Designing a nanobody against a DUF1631 family protein

The target is a DUF1631 family protein from Burkholderiales: MTGLDPASQLAALIRVQVSSLRRRQATGPGIGRRQEPAPAAPAGSPDLATVVAQRIRSVARDDPQRERKAFRIFLETVLLSELGQELVGDPAFVLMVDHVQGQMESDPDLAKAAGDASRLLLKSADGAD

The starting binder is a nanobody of 119 residues: QVQLQESGGGLVQSGGSLRLSCAASRNISSIAMMGWYRQAPGNQRELVASIFRSGITFYVDSVKGRFTISRDIAENTVYLQMNSLNPEDTAVYYCKGTMRDGGRKYDYWGKGTQVTVSS

A model of the two together, with the target as the first chain:
Amino acid sequence: MTGLDPASQLAALIRVQVSSLRRRQATGPGIGRRQEPAPAAPAGSPDLATVVAQRIRSVARDDPQRERKAFRIFLETVLLSELGQELVGDPAFVLMVDHVQGQMESDPDLAKAAGDASRLLLKSADGAD
Amino acid sequence: QVQLQESGGGLVQSGGSLRLSCAASRNISSIAMMGWYRQAPGNQRELVASIFRSGITFYVDSVKGRFTISRDIAENTVYLQMNSLNPEDTAVYYCKGTMRDGGRKYDYWGKGTQVTVSS
Repeated sequence: MTGLDPASQLAALIRVQVSSLRRRQATGPGIGRRQEPAPAAPAGSPDLATVVAQRIRSVARDDPQRERKAFRIFLETVLLSELGQELVGDPAFVLMVDHVQGQMESDPDLAKAAGDASRLLLKSADGAD
Repeated sequence: QVQLQESGGGLVQSGGSLRLSCAASRNISSIAMMGWYRQAPGNQRELVASIFRSGITFYVDSVKGRFTISRDIAENTVYLQMNSLNPEDTAVYYCKGTMRDGGRKYDYWGKGTQVTVSS
């Protein structure tokens, strides 16, 4: 028996990253304070949450599916960081992200985690004034 | 450069099984993603299944539960086990590998192997 099915393996990897994102928010200044410095300060090394927040700004604030699109960007960024940046723009990778997102949305625990992560990422993206 | 060579195609009755092999000229543990694609006459080439360097696999909905992608790192070979075949699975099946070489992304394709499923 090979153990986990492919969807479970990908979901587990995403769950770890969602937990890491939540942990960073929990150790921050609490409510209302930004974790990131002023826009001009460079990051020493790429931070996943920072990269994702920057990419999320391309999604219109009034988009009715903004949370879902934000989570899509998070999934893509996480999967590229874990599986290889050379997969950027690969049609097979895009299809795989679509299926992973759908599977996570069909699992109540993962759907809740995805929603929580999306809201945190949106607050981070919107708080850069 | 990576050379990919598919084998195992052929004619099979509906409900039957086939196993495709894709032999690589380079260590497959260093290839970011290997996958199987298929192209029926008059259609675009479409993804069937992928296996990543990590061992994680992915399947499109039309083949889930019927097809299994696997690999043998010692043999530098990726396999596609195809069960419960139906005529809509008839296509040329291609092996693809994606890797970074010299800081650039490269896609490598095999020549393809024909799978024909008769009713």

The target site combines helical residues V18, L21, R22 and Q25 with a stretch from L83 to H99, where a short loop joins two helices. Much of it is nonpolar, but E86 and the loop residue D90 are acidic. Numbering is sequential along each chain and follows no antibody scheme. All structures and outcomes here are computed predictions, not measurements. Each design is made from, and compared with, the best so far, called the working design.

The first design carries A32Y in CDR1 and K96D in CDR3, and shows a loss of predicted affinity. Neither it nor the starting binder can be placed reliably on the target, so contacts offer no explanation. Both edits are dropped.

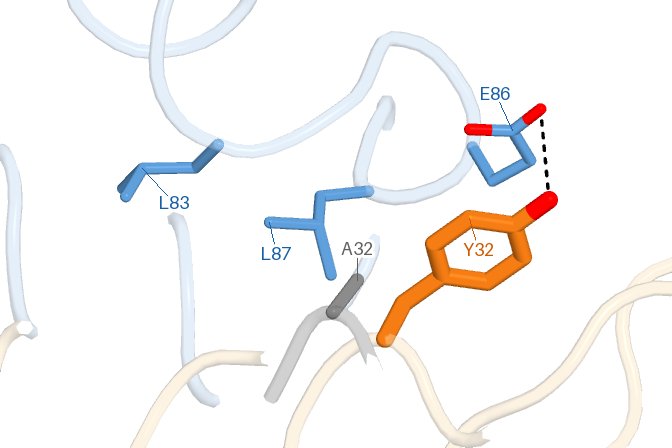
Binder edit A32Y, old side chain in gray and new in orange, with target L83, E86 and L87 in blue. Dashes in these pictures mark polar contacts in a single prediction; a bond that most other predictions lack is treated as absent in the text.

Introduced together, A32S and the CDR2 edits S54G and T57I are a predicted improvement for binding. The binder now takes a defined position, with its small, polar S32 hydrogen-bonding to target E86 and resting against L87. Binder G54 has no consistent partner and I57 only grazes target P6, so serine is a plausible but unproven contributor. All three edits are kept.

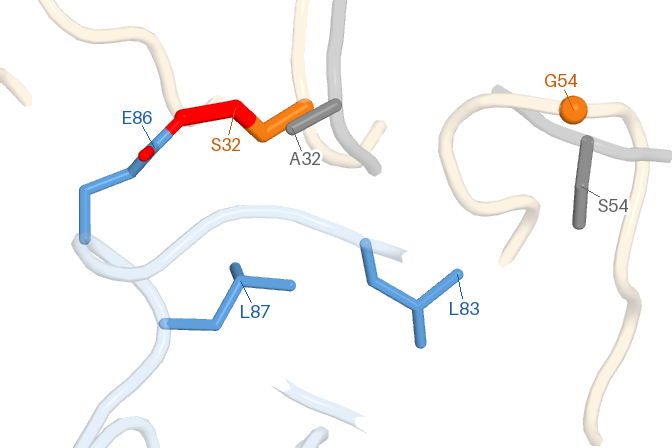
Binder edits A32S and S54G, with target L83, E86 and L87.

Under F52L and I57L, both in CDR2, the interface is expected to weaken. Binder F52 lies against target L83, L87, F93 and M96, whereas the edited binder has no reliable placement. Leucine may be too small to cover this hydrophobic patch, though the edits are not tested separately. The working design stands.

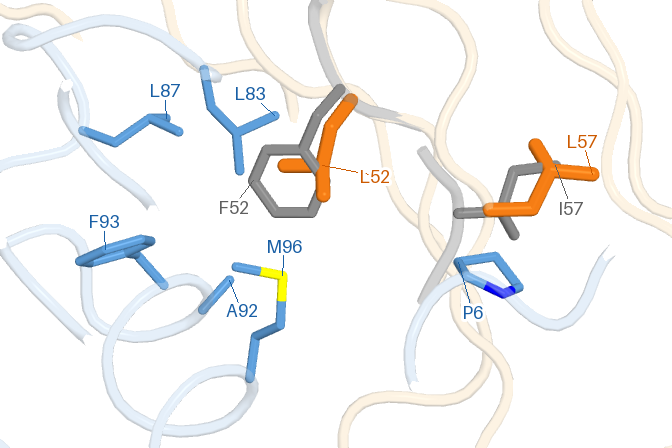
Binder edits F52L and I57L, with target P6, L83, L87, F93 and M96.

The binder carrying M33V in CDR1 and K105R in CDR3 shows a gain in predicted affinity. V33 touches target L87, where methionine touched A92. R105 preserves the salt bridge to target D90 and adds a hydrogen bond to the backbone of V88, as suits arginine's broad array of donors. Binder T98 also gains a hydrogen bond to target D90. Both edits carry forward.

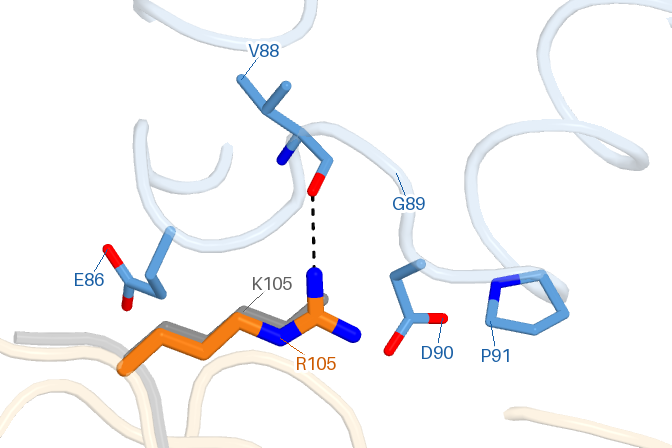
Binder edit K105R, the old binder overlaid on the new complex, with target E86, V88 and D90.

I56L in CDR2 and T98V in CDR3 together improve predicted binding. Where I56 only brushes target L83, leucine nestles among V18, L21, R22, L83 and M96. Binder V98 trades the hydrogen bond to target D90 for nonpolar contact with L87, and binder D107 no longer sits near the like charge of D90. Better packing and less repulsion may both help, and the pair is kept.

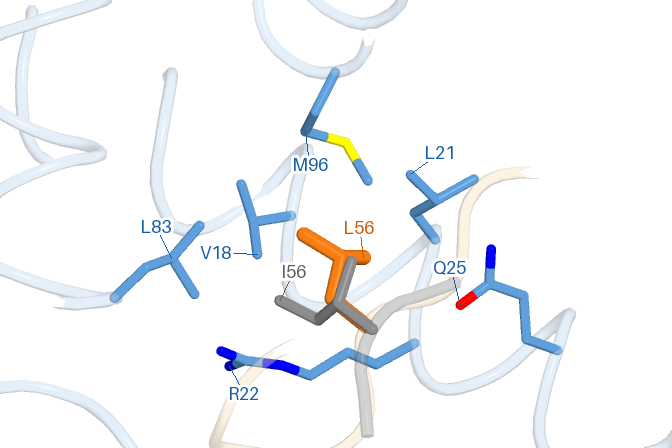
Binder edit I56L, with target V18, L21, R22, L83 and M96.

With the CDR2 edits I57V and F58Y, the modelled interface becomes neither clearly stronger nor weaker. Binder residue 57 bonds to target Q25 through its backbone with either side chain, and either ring at 58 meets target L95, M96 and H99. Valine adds packing against Q25, while binder L56 loses target V18. Neither edit is adopted.

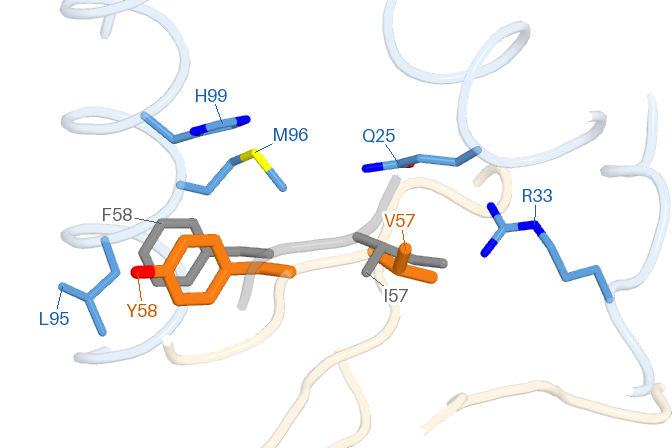
Binder edits F58Y and I57V, with target Q25, L95, M96 and H99.

Compared with the working design, the binder carrying S29L in CDR1 and R100K in CDR3 gains predicted affinity. The local contacts do not say why: residue 29 has no lasting partner in either form, and K100 lies against target E86 as arginine did. Elsewhere, binder framework residue Y37 gains contact with target P91, while binder S32, R53 and L56 lose contacts with target L87, L83 and V18, respectively. Both edits are kept.

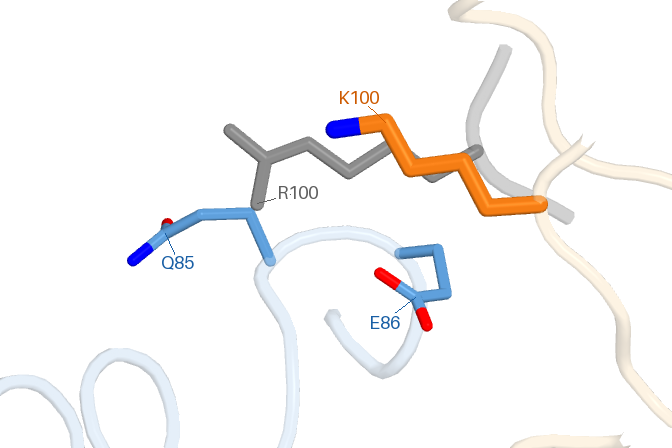
Binder edit R100K, with target Q85 and E86.

Introduced into this binder, S32R and L56I are a large setback for predicted binding. R32 replaces serine's hydrogen bond to target E86 with a salt bridge, and I56 meets target L10, whereas L56 at this stage has no stable contact. A bulky arginine may distort the fit despite its favorable charge, but either edit could be responsible. Both are dropped.

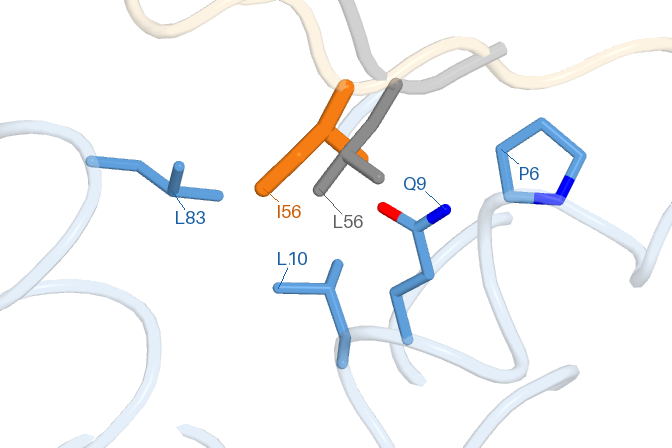
Binder edit L56I, with target P6, Q9, L10 and L83.

Under R53I and L56V in CDR2, together with R105W, the interface is predicted to become far weaker. The binder loses its defined position. The edits remove salt bridges from binder R53 to target E86 and from binder R105 to target D90, which probably leaves the acidic part of the site poorly matched. None is retained.

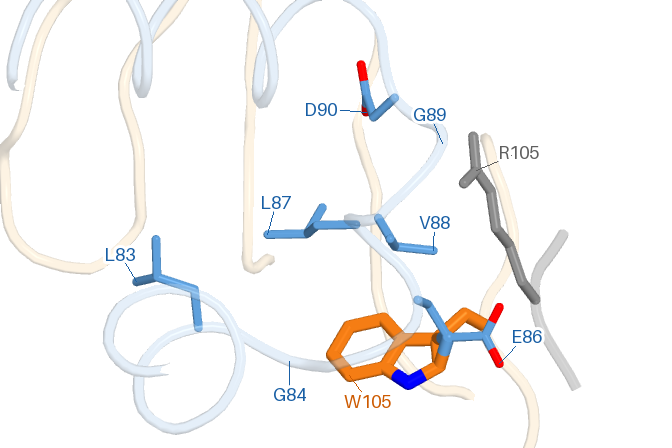
Binder edit R105W, with target E86, V88 and D90.

The design carrying I31F in CDR1 and F58M shows a gain in computed affinity. Residue 31 makes no persistent contact before or after, and M58 meets the same target L95, M96 and H99 as phenylalanine. Flexible methionine may let its neighbors settle, since binder S32 and V98 regain target L87 and binder L56 regains target M96. Neither edit is isolated here, and both join the working design.

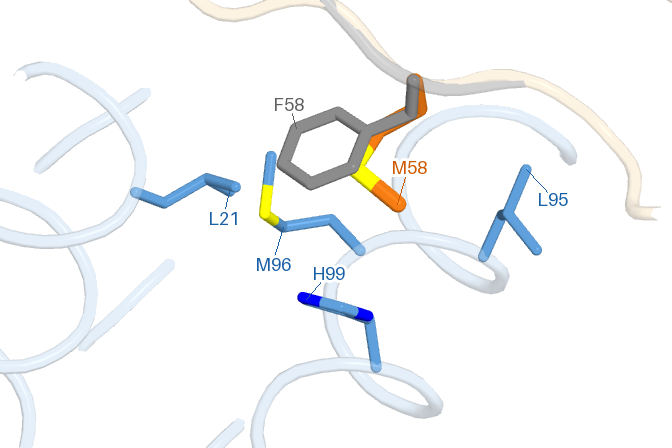
Binder edit F58M, the old binder overlaid on the new complex, with target L95, M96 and H99.

V33Y and the reversion M58F are a predicted setback for binding. Y33 keeps target L87, reaches A92 and hydrogen-bonds to D90, while residue 58 keeps its partners. However, binder Y37 and L47 both lose target P91, and binder V98 loses target L87. The larger rings may win local contact at the expense of the surrounding fit. The edits are discarded.

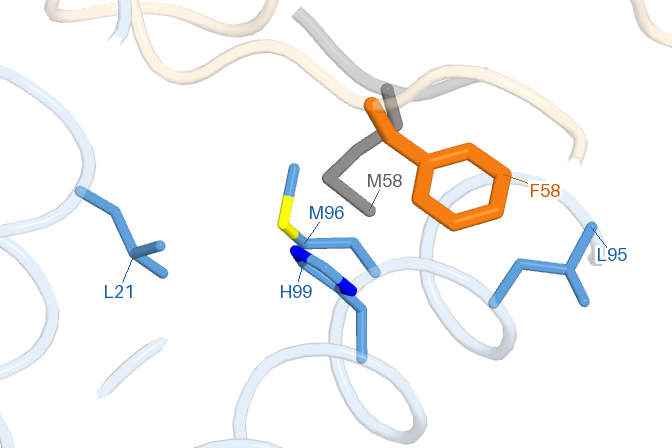
Binder edit M58F, with target L21, L95, M96 and H99.

Under R53S and R105W, the modelled interface becomes far weaker. No dependable arrangement of the complex emerges. In the working design, R53 only skims target E86, but R105 pairs with target D90 and bonds to the backbone of E86 and V88, a network that uncharged tryptophan is unlikely to reproduce. Both arginines stay.

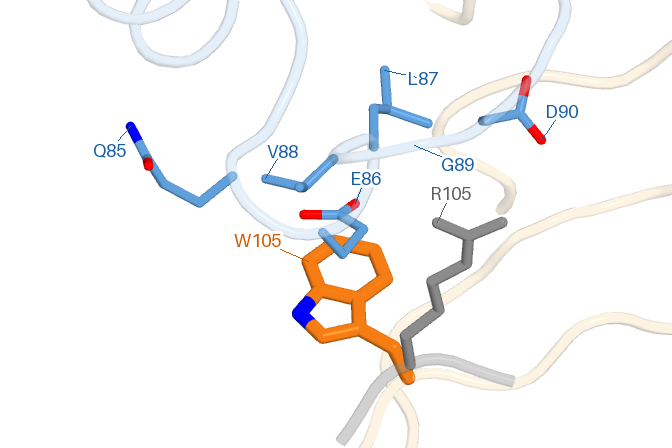
Binder edit R105W, the variant overlaid on the earlier complex, with target E86, V88 and D90.

The binder carrying L56V and R105W shows a loss of predicted affinity. V56 keeps leucine's contacts with target L21, R22 and M96. W105 lies against target Q85, E86 and V88, but without arginine's salt bridge and hydrogen bonds. The loss is milder than in the tryptophan designs that also replace binder R53, suggesting that R53 matters more than its light contact implies. The working design is unchanged.

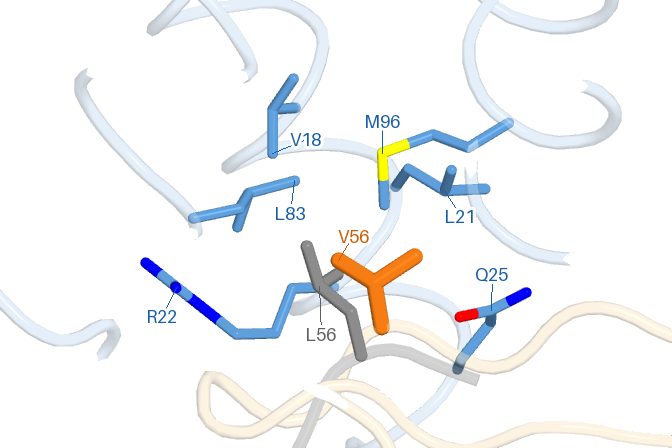
Binder edit L56V, with target L21, R22 and M96.

Introduced together, F52Y and L56M set predicted binding back. Y52 gains hydrogen bonds to the backbone of target A92 and F93 but stops packing against F93. M56 keeps target M96 and exchanges L21 and R22 for V18, while binder L47 loses target P91. The new bonds may not repay the cost of burying a hydroxyl and disturbing the packing. Neither edit is kept.

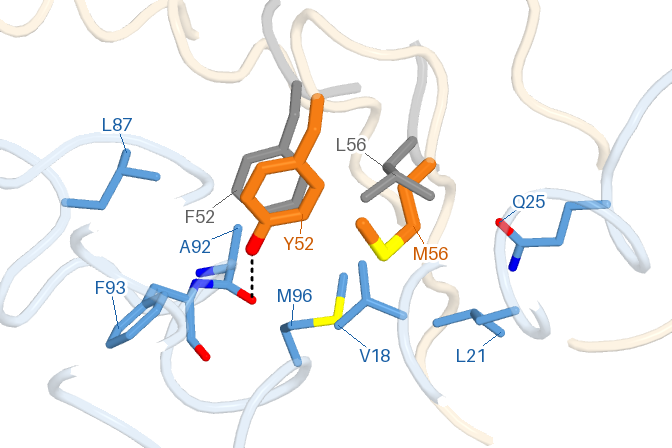
Binder edits F52Y and L56M, with target V18, L21, A92, F93 and M96.

With L56S and R105F, the interface is expected to become far weaker. The binder shifts, neither new residue holds a contact, and binder F52 and V98 lose target F93 and L87, respectively. Removing a hydrophobic anchor and a charged one together probably accounts for the movement. These edits are dropped.

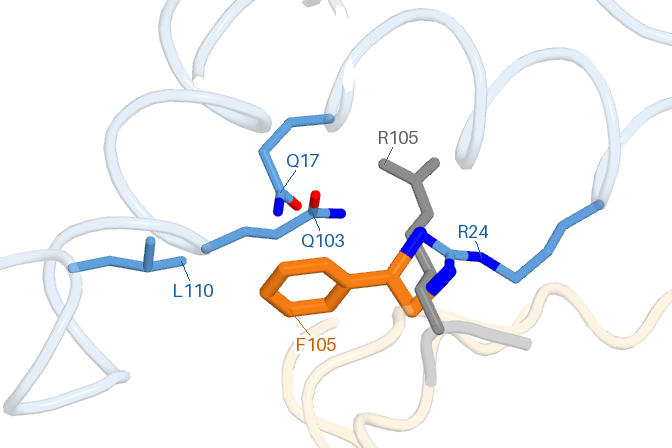
Binder edit R105F, the old binder overlaid on the new complex, with target Q17, R24, Q103 and L110.

The best design carries S29L, I31F, A32S, M33V, S54G, I56L, T57I, F58M, T98V, R100K and K105R. Its interface is confidently modelled, and it is predicted to bind far better than the starting binder: QVQLQESGGGLVQSGGSLRLSCAASRNILSFSVMGWYRQAPGNQRELVASIFRGGLIMYVDSVKGRFTISRDIAENTVYLQMNSLNPEDTAVYYCKGVMKDGGRRYDYWGKGTQVTVSS

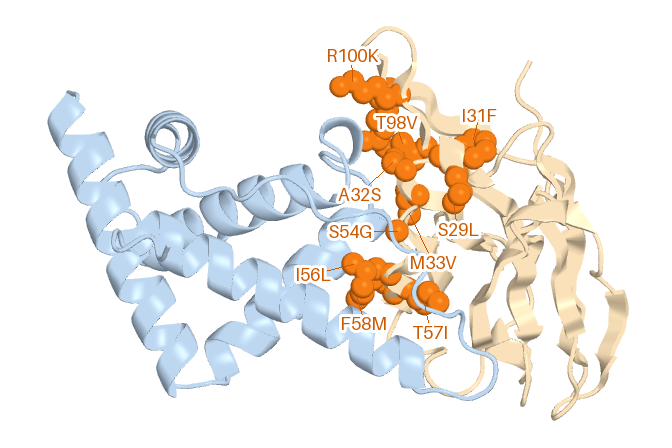
The final complex, target in pale blue and binder in pale orange, with side chains that differ from the start as orange spheres.

The predictions favor a binder that brings well-fitted nonpolar side chains to the target's helices. Binder F52 covers target L83, L87, A92, F93 and M96, flanked by binder L56 and M58. Compact valines at binder positions 33 and 98 meet target L87, framework Y37 and L47 cover target P91, and the backbone of binder I57 bonds to target Q25.

For the acidic residues, they favor hydrogen-bond donors and positive charge: binder S32, K100 and probably R53 near target E86, binder K96 at target D90, and binder R105 joining D90 to the nearby target backbone. Although every edit comes in combination, the predictions argue against bulky residues at binder positions 32 and 33, an acid at 96, an aromatic at 105, and replacing F52, R53 or L56. An added hydrogen bond or salt bridge is not enough when the surrounding fit suffers.